# Pairing a minibinder with the C2 domain of phospholipase C gamma-1

A site built from β-strands poses a double chemical problem: a partner must satisfy backbone hydrogen bonds while fitting its side chains among greasy and charged neighbours. Here a 73-residue minibinder faced such a site on the C2 domain of human 1-phosphatidylinositol 4,5-bisphosphate phosphodiesterase gamma-1.

Target sequence: DEAFDPFDKSSLRGLEPCAISIEVLGARHLPKNGRGIVCPFVEIEVAGAEYDSTKQKTEFVVDNGLNPVWPAKPFHFQISNPEFAFLRFVVYEEDMFSDQNFLAQATFPVKGLKTGYRAVPLKN

Starting binder: EISIREFRRLAREVIREKRAAGESGSSRVLMFFFDFEDRPNDDLDEEVEDQRRFMEGMPLDELEFLLAILEAR

The binder's strand paired with two target segments, Ala19 to Arg28 and Gly116 to Leu122, with its helices alongside. All structures and effects on binding were computed predictions, not measurements. Each design was made by mutating the best binder so far, called the working design.

## The strand and its flanks

The first design combined p.Glu37Tyr and p.Gln51Asp. Glu37 had hydrogen-bonded to target His76, and Gln51 to the backbone of target Tyr117. With these mutations, the binder was predicted to grip slightly worse, and both were dropped. Tyr37 kept the packing but lost the His76 bond, while Asp51 made no lasting contact. Either missing hydrogen bond could have contributed.

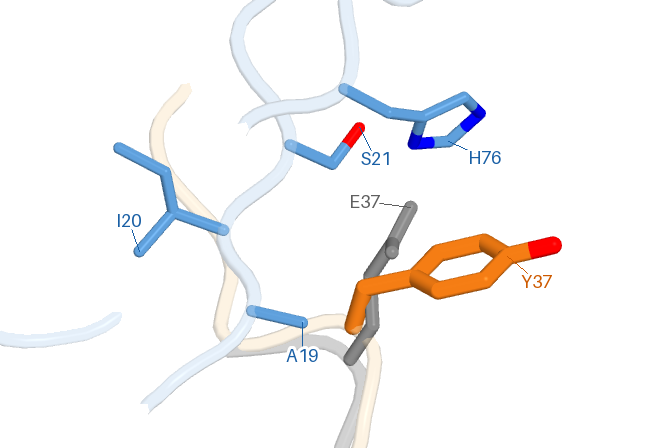
The p.Glu37Tyr site near target Ala19, Ile20, Ser21 and His76, with the old side chain gray, the new one orange and target residues blue. These views use one predicted model apiece and draw its polar contacts as dashes; the discussion ignores those that don't recur across predictions.

Next came p.Met31Leu and p.Phe32Leu. Met31 had paired with the target backbone at Leu25 and Gly26, while Phe32 had lain among target Ile22, Phe89, Phe108, Arg118 and Val120. The variant showed a predicted affinity gain and became the working design. Leu32 rested against target Phe89, and Leu31 only grazed the target. A smaller hydrophobe may have fitted more easily, but these sparser contacts did not explain the gain.

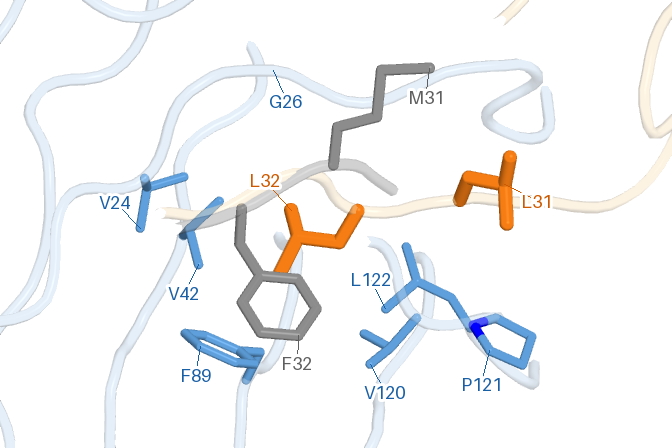
The p.Phe32Leu and p.Met31Leu sites, with target Val24, Gly26, Phe89 and Val120.

Another design carried p.Leu32Met and p.Phe36Tyr, replacing residues that had touched target Phe89 and Ile20, respectively. For predicted binding, the pair was neutral, and it was not kept. Met32 reached target Phe89 and Val120, and Tyr36 met target Cys18, Ile20 and Thr115. Both plausibly preserved the character of the side chains they replaced.

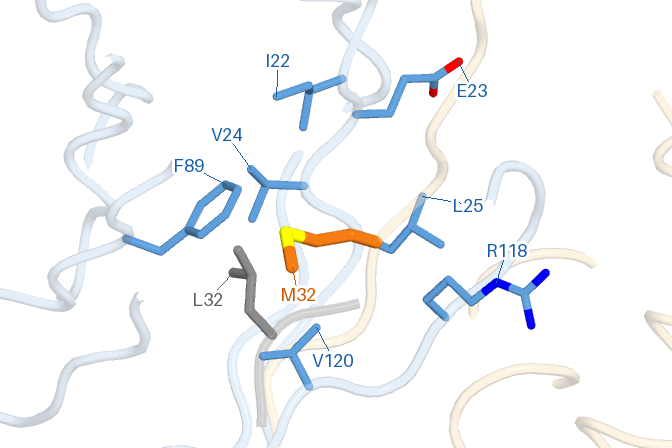
The p.Leu32Met site, with target Ile22, Phe89, Arg118 and Val120.

## The strand beside target Glu23 and Tyr117

The mutations p.Glu1Gly, p.Ile4Glu and p.Asp35Phe came together. Glu1 had touched target Thr115, Ile4 had brushed target Tyr117, and Asp35 had skimmed target Ser21, Ile22 and Gly116. If given all three, the binder was expected to be an essentially unchanged partner, so none was retained. Gly1 lost contact and Glu4 stayed peripheral. Phe35 paired with the target's Glu23 backbone and lay against its Gly116 and Tyr117, perhaps offsetting losses elsewhere.

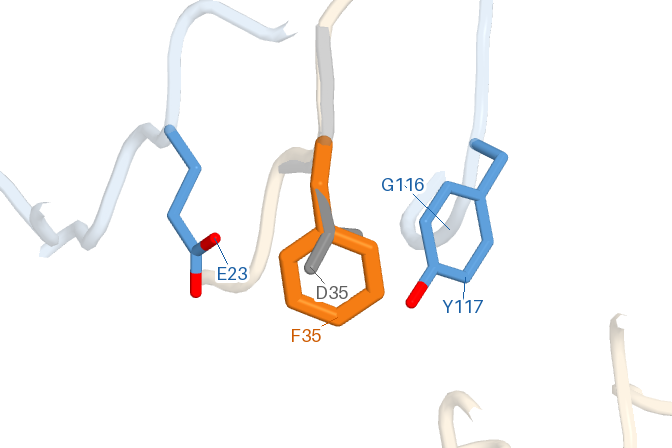
The p.Asp35Phe site, with target Glu23, Gly116 and Tyr117.

The pair p.Asp35Asn and p.Glu62Asp altered the same lightly engaged aspartate and a glutamate just within reach of target Arg28. Benchmarked against the working design, it ranked about equally for predicted binding and was set aside. Asn35 bonded to target Glu23 through the backbone, and Asp62 formed a salt bridge with target Arg28. These added contacts brought no evident advantage.

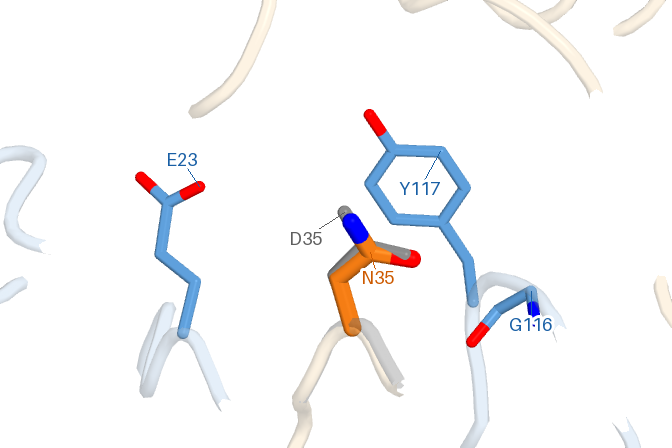
The p.Asp35Asn site, with target Glu23, Gly116 and Tyr117.

Then p.Phe33Asn accompanied p.Asp35Lys. Like Asp35, Phe33 had made only glancing contacts, in its case with target Val24, Leu25 and Arg118. As a result of these mutations, computed affinity was neither gained nor lost, and the working design stood. Asn33 and Lys35 paired with the target backbone at Glu23 and Ser21. Such bonds need no particular side chain, which may explain the tolerance.

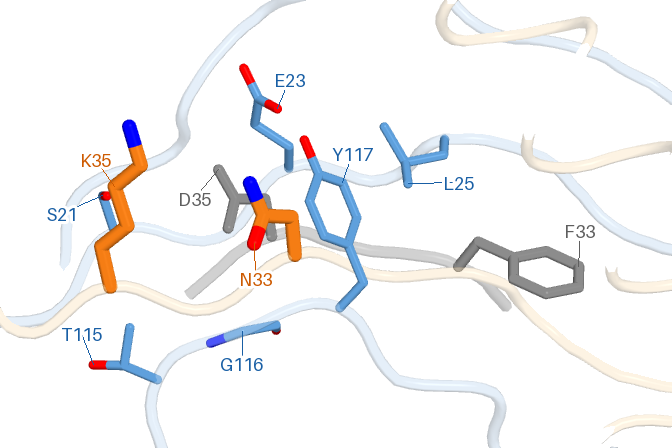
The p.Phe33Asn and p.Asp35Lys sites, with target Ser21, Glu23 and Tyr117.

## Strand alignment around target Phe89

The next design joined p.Leu30Pro to p.Phe33Leu. Leu30 had leaned on target Leu122, while Phe33 had been only loosely engaged. With both mutations, the binder was predicted to grip better, and it became the working design. Pro30 made a backbone bond to target Leu122. Leu33 touched target Ala119 and paired with target Leu25 and Gly26, the original partners of binder position 31. This suggested a shifted register, meaning a different alignment of the paired strands, though neither mutation could be credited alone.

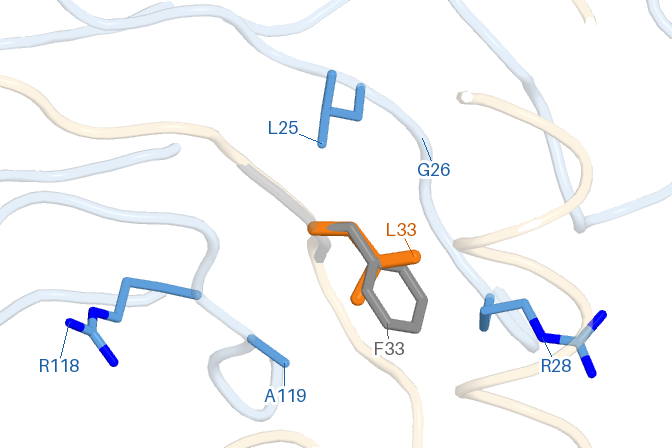
The p.Phe33Leu site, with target Leu25, Gly26 and Ala119.

The reversions p.Pro30Leu and p.Leu33Phe were then combined with p.Asp42Glu. Pro30 and Leu33 had held the backbone bonds just described, and Asp42 had lacked a stable partner. The variant gave predicted affinity parity and was not adopted. Leu30 paired with target Arg28, Phe33 settled among target Ile22, Phe89 and Phe108, and Glu42 formed a salt bridge with target Lys9. Binder Leu32 lost target Phe89, so one packing arrangement apparently replaced another.

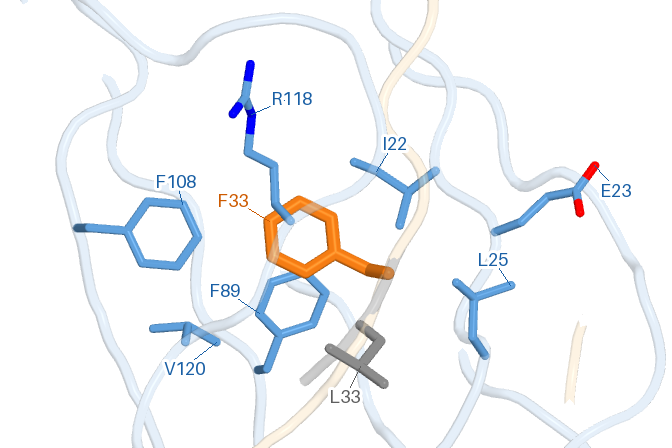
The p.Leu33Phe site, with target Ile22, Phe89, Phe108 and Val120.

The mutations p.Asp35Phe and p.Phe36His changed adjacent residues. Asp35 had sat near the like charge of target Glu23, and Phe36 against target Ile20, Ile22, Leu113 and Lys114. For modelled binding, the combination was neutral and went no further. Phe35 entered the hydrophobic patch and took over the backbone bond to target Gly116, while His36 paired with target Ser21. The strand seemed to slide, keeping a phenylalanine in that patch.

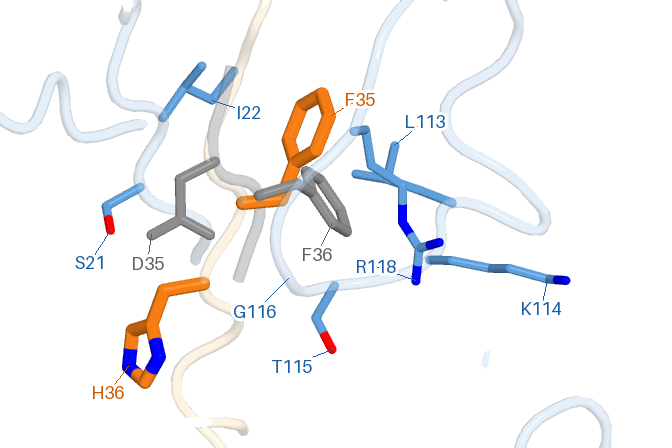
The p.Asp35Phe and p.Phe36His sites, with target Ser21, Ile22, Leu113 and Gly116.

Next, p.Leu32Ser was coupled with p.Arg73Met. Leu32 had contacted target Phe89 and Leu122, while Arg73 had formed a salt bridge with target Glu23 and bonded to the backbone of target Trp70. If so mutated, the binder was expected to be a far looser partner, and the design was discarded. Ser32 kept its backbone bond to target Val120 but lost Phe89, and Met73 made neither of arginine's polar contacts. Lost hydrophobic burial, lost charge pairing or both probably accounted for the drop.

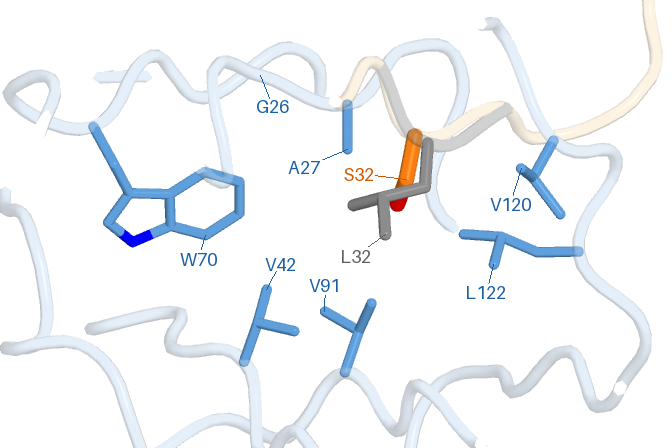
The p.Leu32Ser site, with target Ala27, Val42, Val120 and Leu122.

A further design held p.Leu31Met and p.Glu37Phe, at positions that had paired with the target backbone at Arg28 and Ser21. Set against the working design, it ranked about level in predicted binding and was not carried forward. Both backbone bonds survived, suggesting that these positions depended mainly on their main chain.

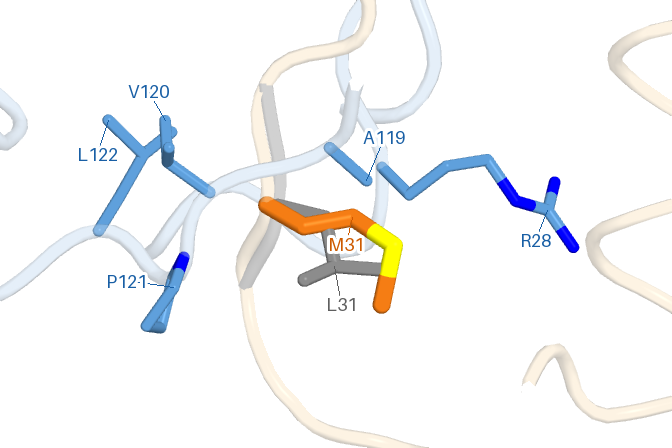
The p.Leu31Met site, with target Arg28, Ala119 and Pro121.

## The strand and the adjoining helices

The mutations p.Leu32Trp, p.Asp50Tyr and p.Phe65Gln spanned strand and helices. Leu32 had touched target Phe89 and Leu122, Asp50 had formed salt bridges with target Lys114 and Arg118, and Phe65 had covered target Arg28, Asn67 and Val69. As a result of the three changes, much predicted affinity was lost, and none was kept. No reliable bound arrangement emerged, so there were no new contacts to interpret. Crowding by tryptophan and the removal of helix contacts were both plausible causes.

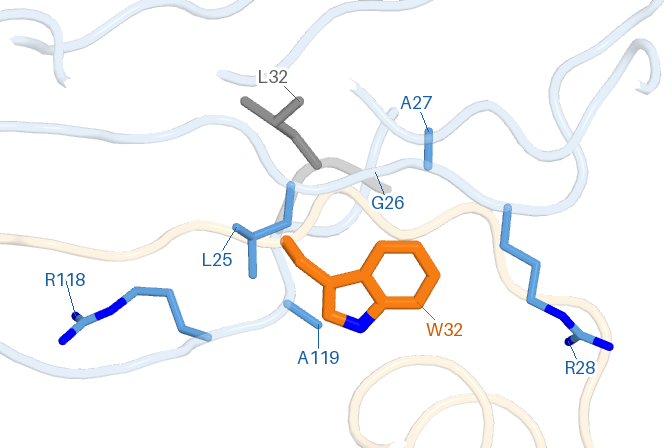
The p.Leu32Trp site, with target Leu25, Gly26, Arg118 and Ala119.

Another design combined p.Pro30Leu, p.Asp35Phe and p.Glu37Pro. The old residues had made backbone bonds to target Leu122, Glu23 and Ser21, respectively. With these mutations, the binder was predicted to grip about the same, leaving the working design in place. Leu30 paired with target Arg28, and Phe35 nestled against target Ile22, Phe108 and Leu113. Pro37, lacking an amide hydrogen, lost its pairing, possibly cancelling any benefit from the new packing.

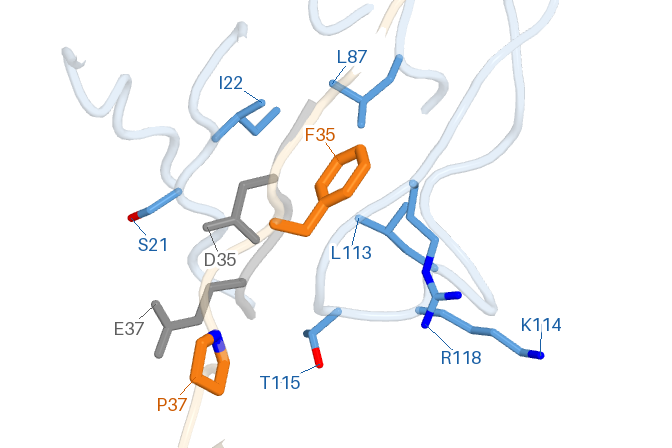
The p.Asp35Phe and p.Glu37Pro sites, with target Ser21, Ile22, Leu113 and Thr115.

The pair p.Glu62Asn and p.Phe65Asp lay in the third helix. Glu62 had engaged target Arg28 and His29, beside Phe65 on target Arg28, Asn67 and Val69. The variant showed a predicted affinity loss and was dropped. Asn62 disengaged, while Asp65 took over its salt bridge to target Arg28 and hydrogen bond to target His29. Relocating those bonds apparently did not compensate for the missing aromatic packing.

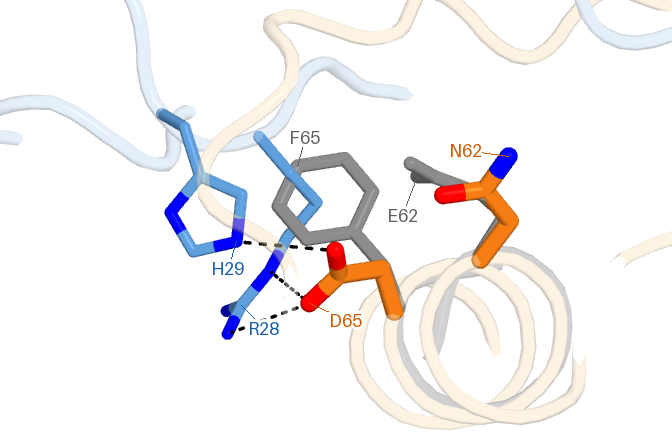
The p.Phe65Asp and p.Glu62Asn sites, with target Arg28 and His29.

The reversions p.Pro30Leu and p.Leu33Phe were also tried with p.Met58Leu. Pro30 had paired with target Leu122 and Leu33 with target Leu25 and Gly26, while the loop residue Met58 had made no persistent contact. For predicted binding, the combination was slightly beneficial, and it became the working design. The pose shifted, placing Leu30 among target Ala27, Val42, Phe89, Val120 and Leu122, and Phe33 against target Glu23, Gly116 and Tyr117. Leu58 merely brushed target Ala119. Because the same reversions had been neutral alongside p.Asp42Glu, Leu58 may have helped indirectly, although it was never tested alone.

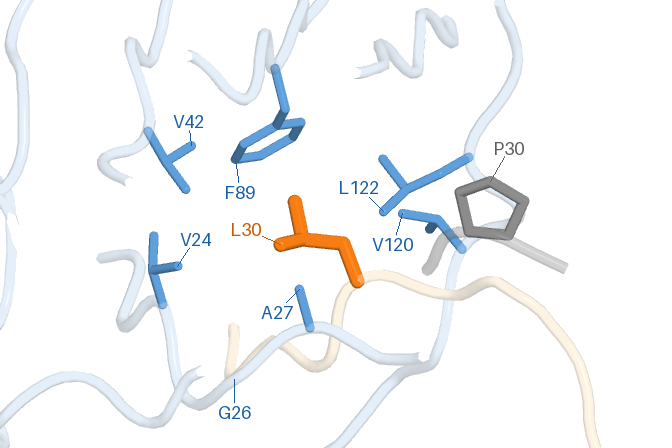
The p.Pro30Leu site, with target Ala27, Val42, Phe89, Val120 and Leu122.

## The whole interface

That design was the best overall. It differed from the start only by p.Met31Leu, p.Phe32Leu and p.Met58Leu, yet ranked far higher for predicted binding, with a confidently modelled interface.

Final binder: EISIREFRRLAREVIREKRAAGESGSSRVLLLFFDFEDRPNDDLDEEVEDQRRFMEGLPLDELEFLLAILEAR

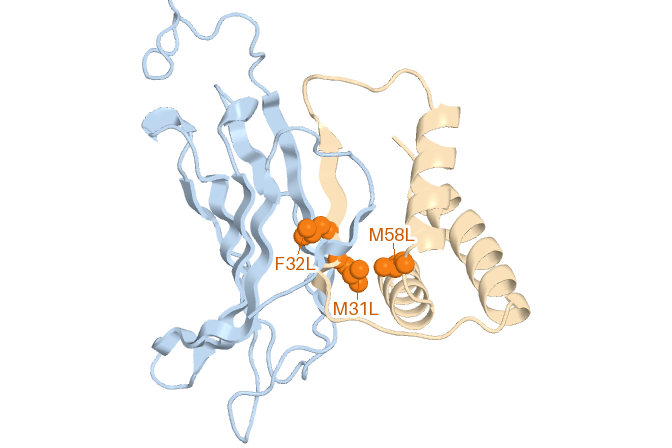
The final complex, with the target pale blue, the binder pale orange and side chains that differ from the start as orange spheres.

The predictions favored a binder strand paired along both edges, with hydrophobic Leu30, Leu32, Phe34 and Phe36 facing the target's apolar residues from Leu122 through Phe89 to Ile20. Binder position 32 appeared to suit a medium-sized hydrophobe, leucine or methionine. Positions 31, 33, 35 and 37 supplied backbone bonds and were more permissive, though substitutions could shift the register.

Around the strand, the favored binder kept acidic Asp50 beside target Lys114 and Arg118, Gln51 bonded to target Tyr117, aromatic Phe65 over target Arg28 and Val69, and basic Arg73 beside target Glu23. The predictions argued against serine or tryptophan at binder position 32, polar replacements for Phe65, and removal of those flanking polar contacts, with the caveat that each was tested only alongside other mutations.